# Nanobody replacements against a Ner DNA-binding domain

The target is the Ner winged helix-turn-helix DNA-binding domain-containing protein from Alphaproteobacteria.

Target sequence: MIRRSRNMSPSRIKYMLSIKGWTFVDIDRKYGLPHTIAHKAARYPHARGEQAIASVLGKRPEQIWPARYDKDGVRLKPQPARNYREFSSIRKAQKTRAA

Starting nanobody, numbered sequentially: EVQLVESGGGLVQPGGSLRLSCAASGRDIYFILKGWYRQAPGKGRELVAGISIFLGKTGYADSVKGRFTISRDNAKNTLYLQMNSLRPEDTAVYYCAFGNAVSSSFPESDYEYWGQGTLVTVSS

Co-folded model of the target and the binder:
Amino acid sequence: MIRRSRNMSPSRIKYMLSIKGWTFVDIDRKYGLPHTIAHKAARYPHARGEQAIASVLGKRPEQIWPARYDKDGVRLKPQPARNYREFSSIRKAQKTRAA
Amino acid sequence: EVQLVESGGGLVQPGGSLRLSCAASGRDIYFILKGWYRQAPGKGRELVAGISIFLGKTGYADSVKGRFTISRDNAKNTLYLQMNSLRPEDTAVYYCAFGNAVSSSFPESDYEYWGQGTLVTVSS
């Protein structure tokens, strides 16, 4: 069955970056990413954005987003559709989890 | 805090093979740039092979193309250099290096951490 490990939330990622003195915009600039890519990668699967955030945090991408990677740390291709919906807008159809 | 440790060096005959390994001791920190360099006695340190995880790109010195293969094992967080068809001119101390720069040419300045080196001697 699915393990308890869950993707780190975008707000937790933002917080951890802020402790190191980084914003998502800073990451886009340092890694030559298009505008807003690091912010999007925190919420939705994006391979280059994931690598950039992980590098700044000093963590493996699979430690940040376990659901986007397999047990060997290889990025899932294709990404499960649920990975695009996990942090979607509350107005649209926020998933409510009995946790 | 982070120390890189090379292993797998040694004495081998020309035409032989060796596999070098590089592991980070201490904390397991994620790096997006990894490489192997070598320094022969009395010479400068030179690129052997590099891998940019961010760009999805590998590079090799012309002198080793087709003979050496850089690879990594994500599960073990280990960097490898498979060296085949070894020649006496491959004799050198081999170093691994890790960094977080976006790099396609693998200059030494793009790497933050360096190993102590492992000696490879190719001699009959």

All structures and binding effects here are computed predictions, not laboratory measurements.

## Trial 1: D28->P + Y30->R

Both replacements fall in the binder's CDR1. The starting design has no reliable pose, so the old residues have no assignable contacts. The predicted call on this pair is reduced binding. The variant also lacks a reliable pose, leaving no contacts to explain the drop. The starting design remains the incumbent.

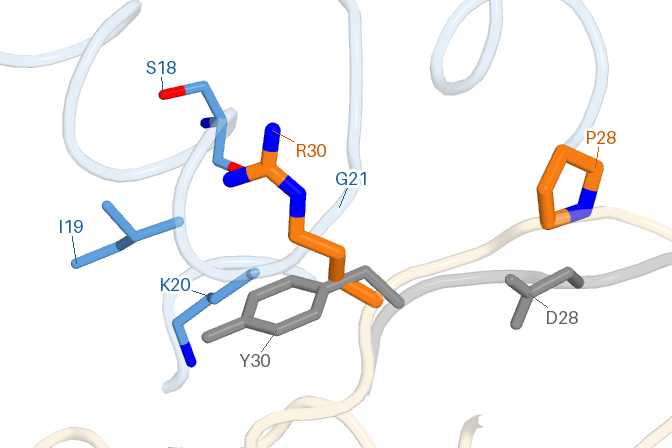
D28->P + Y30->R with the old binder laid onto the new pose, showing old side chains in gray, new ones in orange and target S18, I19, K20 and G21 in blue. In every panel, a dashed line is a polar contact in that particular model; the text follows the consensus of the predictions, so the two can differ.

## Trial 2: I29->V + F54->L

Binder I29 in CDR1 and F54 in CDR2, neither with known contacts, become smaller hydrophobic residues. This form is predicted to grip the target more tightly and becomes the incumbent.

A credible pose emerges. V29 forms a backbone-to-backbone hydrogen bond with target loop residue G58. L54 rests against Y31 and R48 in the target's helices and makes a backbone hydrogen bond to R48. Less bulk may let the loops approach closely enough for these bonds, though neither replacement can be credited alone.

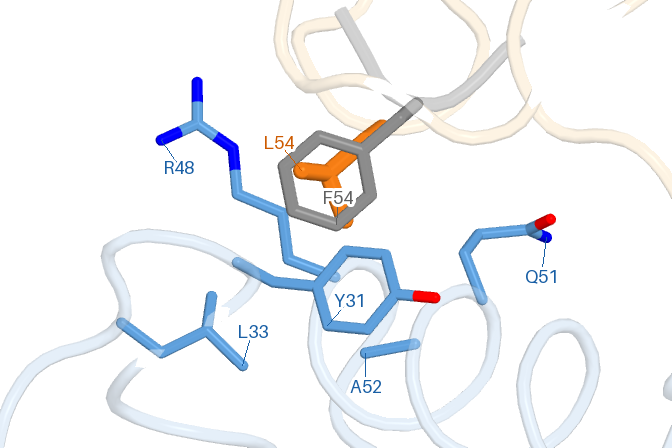
F54->L with target Y31, L33, R48, Q51 and A52.

## Trial 3: R27->G + D28->T

In CDR1, R27 has no persistent target contact and D28 only grazes target G58. Following these replacements, the modelled complex shows severely impaired binding. The pose becomes uncertain, which such sparse contacts do not explain. Glycine's flexibility or the lost charges may unsettle the loop beside V29. The incumbent stays.

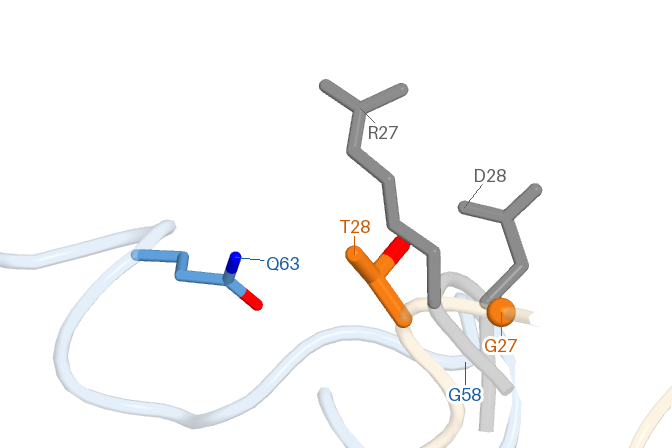
R27->G + D28->T with target G58 and Q63.

## Trial 4: G56->D + T58->I

Neither of these binder CDR2 residues touches the target consistently. Introducing the pair is expected to raise binding, and both are carried forward. D56 and I58 also stay clear of the target, so contacts do not account for the gain. An effect on CDR2's shape is possible.

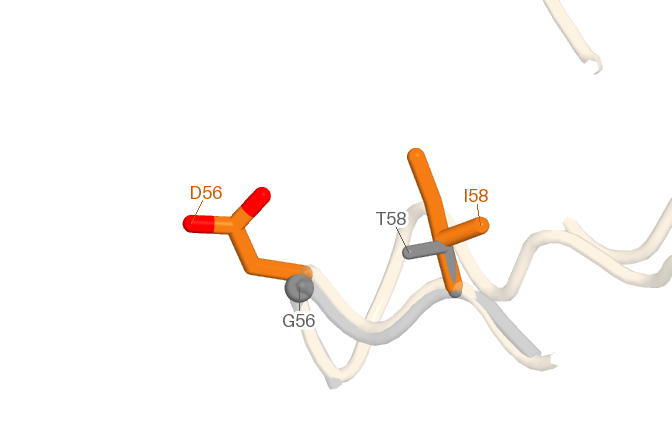
G56->D + T58->I, with no target residue near enough to draw.

## Trial 5: D28->E + L54->R

Binder D28 brushes target G58, while L54 lies against target Y31 and R48 with its backbone bond to R48. These replacements greatly weaken predicted binding, and the incumbent stands. No dependable pose remains. Arginine would put a positive charge beside target R48, a plausible penalty, but the longer acid at 28 could also contribute.

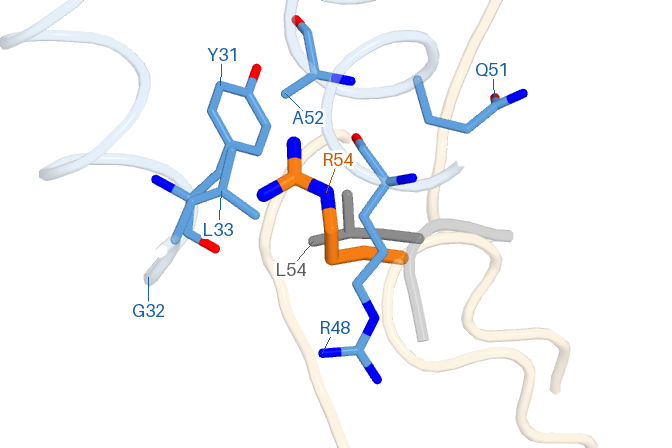
L54->R, laid onto the earlier design's pose, with target Y31, G32, L33, R48, Q51 and A52.

## Trial 6: V29->T + Y30->R

Binder V29 supplies the backbone bond to target G58. Binder Y30 hydrogen-bonds to target Q51 and lies across Q51, A54 and the stretch from G58 to P61. The prediction for this pair is sharply reduced binding, so it is dropped.

The binder no longer docks convincingly. Threonine keeps valine's shape but adds polarity, while arginine trades a broad ring for a positive charge near target K59 and R60. Either could be responsible.

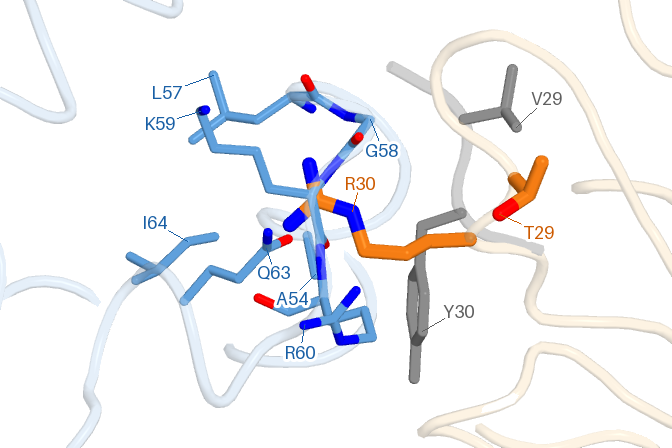
V29->T + Y30->R, laid onto the earlier design's pose, with target A54, L57, G58, K59, R60, Q63 and I64.

## Trial 7: D28->E + Y30->F

Binder D28 skims target G58, and Y30 covers the surface from target Q51 to P61. This form is predicted to grip the target far less tightly than the incumbent and is set aside. Its placement is uncertain. Phenylalanine keeps the ring but lacks the hydroxyl that presumably bonds to Q51. That suggests the hydroxyl matters, although D28->E again clouds the reading.

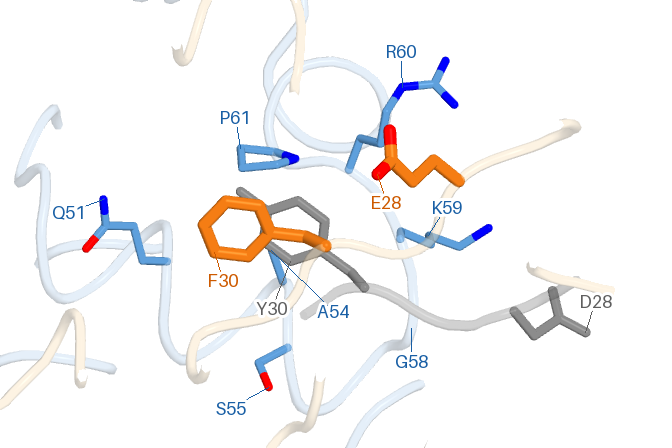
D28->E + Y30->F with target Q51, A54, S55, G58, K59, R60 and P61.

## Trial 8: L55->Y

Binder L55 in CDR2 makes only glancing contact with target R48. Following the replacement, the complex shows impaired binding in the prediction, and L55 stays. Y55 touches R48 just as lightly, while neighboring L54 loses its backbone bond to R48. The larger ring may shift the loop without adding useful packing.

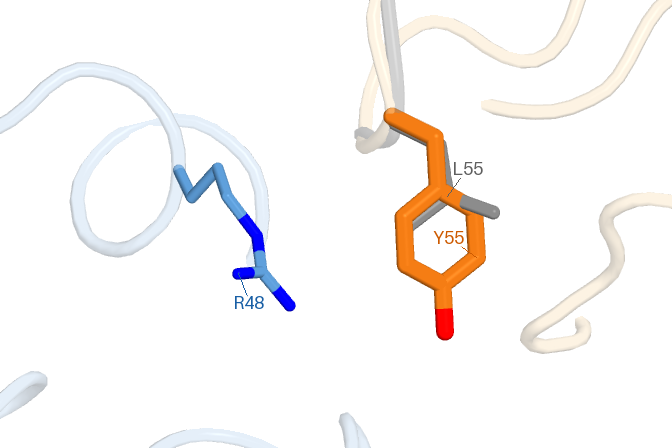
L55->Y with target R48.

## Trial 9: Y30->W

Binder Y30 bonds to target Q51 and packs along the surface leading to P61. Introducing tryptophan is expected to lower binding greatly, so tyrosine is kept. The pose is no longer trustworthy. This single replacement shows that aromatic character is not enough in the model: indole is wider and holds its hydrogen-bond donor in a different place.

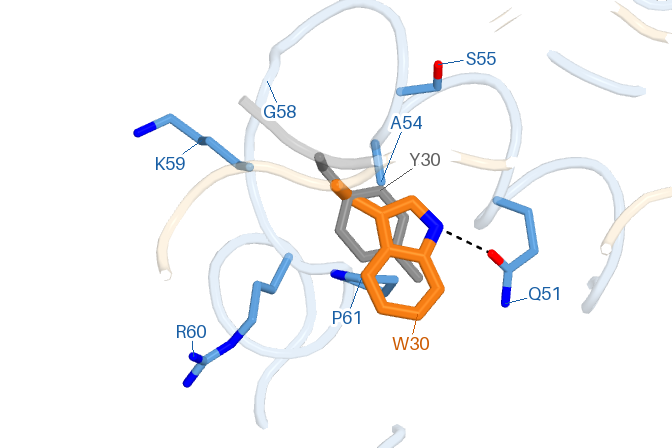
Y30->W with target Q51, A54, S55, G58, K59, R60 and P61.

## Trial 10: N100->V

Binder N100 in CDR3 hydrogen-bonds to S55 on a target helix. Valine here strongly weakens predicted binding and is not adopted. The model finds no firm pose. Valine's side chain cannot hydrogen-bond, so losing the link to S55 is the likely cause, perhaps along with the effect of its branching on the loop.

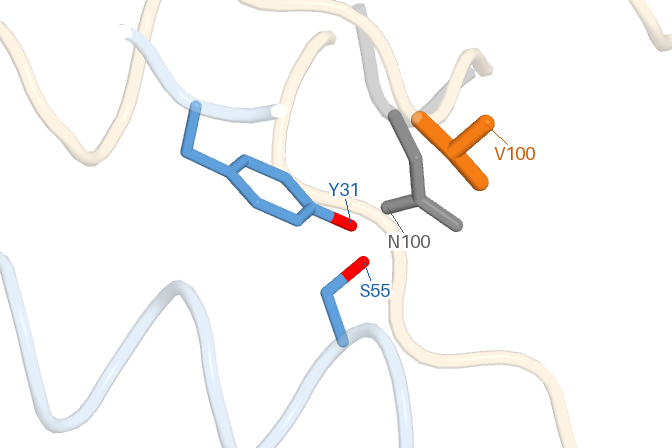
N100->V, laid onto the earlier design's pose, with target Y31 and S55.

## Trial 11: L55->E

Binder L55, at the fringe of target R48, becomes an acid. The predicted call is greatly reduced binding, and the incumbent holds. Glutamate might seem a natural partner for arginine, yet no reliable pose forms. Leucine's faint contact does not explain this. Taken with L55->Y, it suggests that leucine helps CDR2 keep a suitable shape.

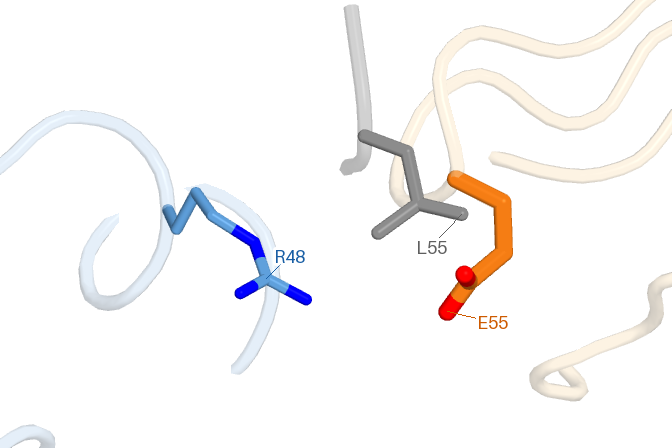
L55->E with target R48.

## Trial 12: I32->S + L54->R

Binder I32 in CDR1 nestles against target Y31, Q51 and S55, and L54 against target Y31 and R48. This form is predicted to hold the target much less tightly and is discarded. The docking becomes uncertain. Both replacements remove hydrophobic cover from target Y31, a likely cost, though their shares cannot be separated.

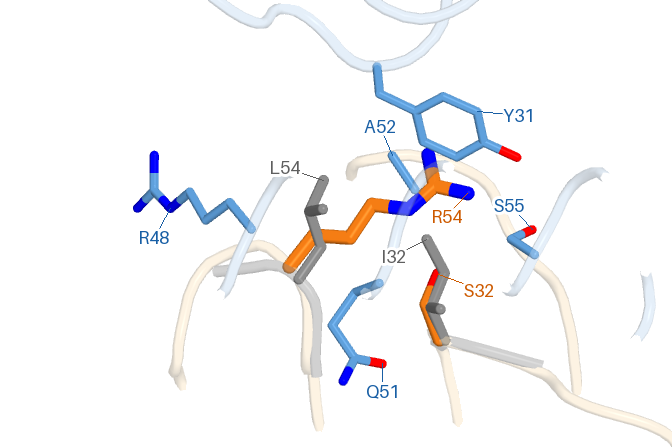
I32->S + L54->R, laid onto the earlier design's pose, with target Y31, R48, Q51, A52 and S55.

## Trial 13: D28->S + L54->S

Binder D28 lightly meets target G58, and L54 sits on target Y31 and R48. With both turned to serine, the computed complex shows badly impaired binding, leaving the incumbent in place. No convincing pose survives. Serine brings no charge to 54, so lost hydrophobic packing could be common to the serine and arginine variants, but each carries a second replacement.

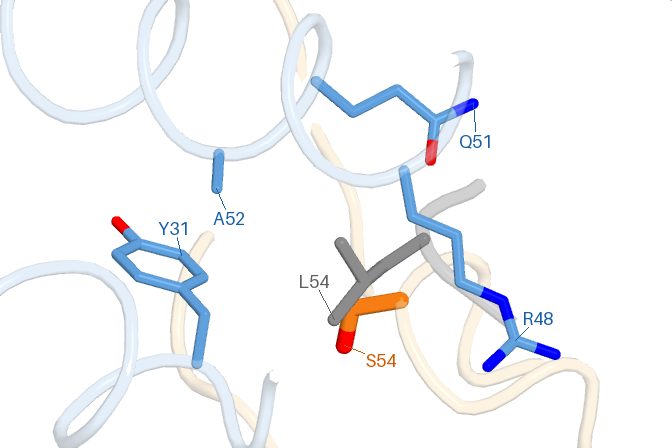
L54->S with target Y31, R48, Q51 and A52.

## Trial 14: I53->L

Binder I53 in CDR2 leans on target Q51. Introducing leucine is expected to raise binding, and this variant becomes the incumbent. L53 still packs against Q51, and neighboring L54 now also reaches target A52. Moving the branch point away from the backbone may let CDR2 settle more snugly on the helix.

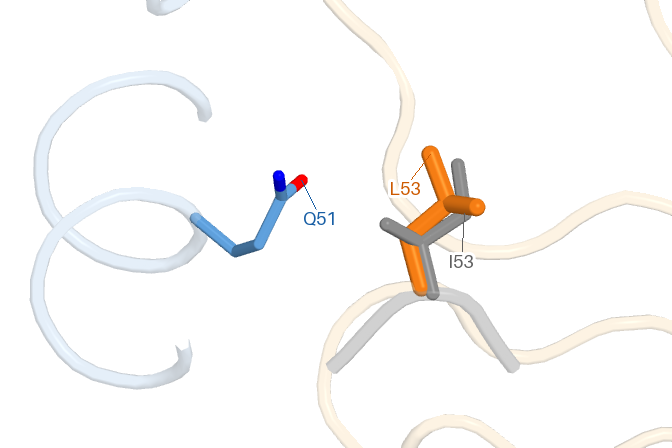
I53->L with target Q51.

## Trial 15: L53->R + V102->A

Binder L53 contacts target Q51, and V102 in CDR3 contacts target Y31. Together, these replacements greatly weaken predicted binding and are not kept.

R53 and A102 retain the same partners, but V29 loses its backbone bond to target G58 and L54 loses touch with target A52. A longer charged side chain, a smaller hydrophobic one, or both may shift the binder enough to break contacts elsewhere.

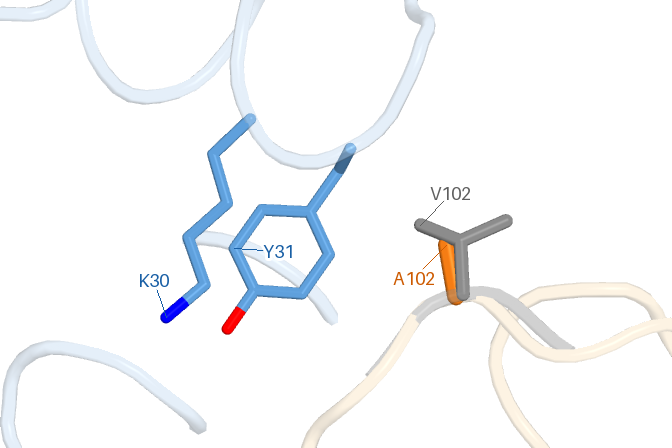
V102->A with target K30 and Y31.

## Trial 16: Y30->R

Binder Y30 bonds to target Q51 and spreads over A54 and G58 through P61. The prediction for arginine alone is far weaker binding, so the incumbent stays. The pose loses its certainty. Arginine probably cannot reproduce tyrosine's flat packing and hydroxyl placement, and target K59 and R60 may repel it.

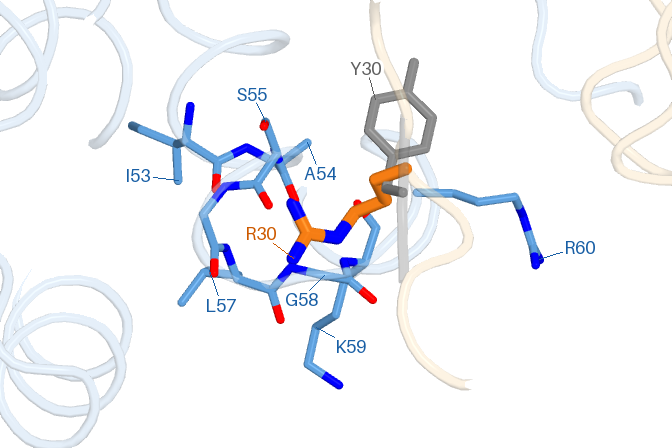
Y30->R, laid onto the earlier design's pose, with target I53, A54, S55, V56, L57, G58, K59 and R60.

## The overall best design

The design from trial 14 carries I29->V + I53->L + F54->L + G56->D + T58->I. It is predicted to bind far better than the start, with moderate confidence in the interface.

Final sequence: EVQLVESGGGLVQPGGSLRLSCAASGRDVYFILKGWYRQAPGKGRELVAGISLLLDKIGYADSVKGRFTISRDNAKNTLYLQMNSLRPEDTAVYYCAFGNAVSSSFPESDYEYWGQGTLVTVSS

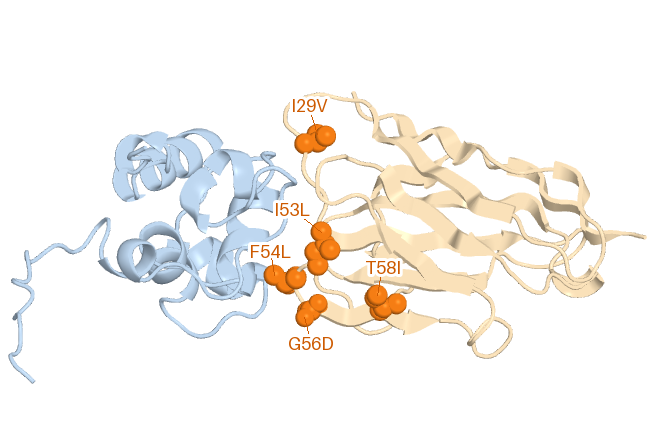
The whole final complex, with the target pale blue, the binder pale orange and side chains that differ from the start as orange spheres.

## What the target wants

The predictions favor a binder that covers the target's helical surface at Y31, R48, Q51, A52 and S55 and extends to the G58 to P61 stretch. Tyrosine at binder position 30 provides broad packing and a hydrogen bond to Q51, and asparagine at 100 bonds to S55.

Around these, the predictions favor aliphatic side chains: binder I32, L54 and V102 against target Y31, and leucine over isoleucine at 53 against target Q51. Binder V29 and L54 also make backbone hydrogen bonds to target G58 and R48. Binder L55 and the D56 and I58 pair are favored despite little or no contact.

Single replacements argue against arginine or tryptophan at binder position 30, valine at 100, and tyrosine or glutamate at 55. Paired replacements also caution against phenylalanine at 30, polar or charged residues at 29, 32, 53 and 54, alanine at 102, and changes to R27 or D28, though their individual effects remain unresolved.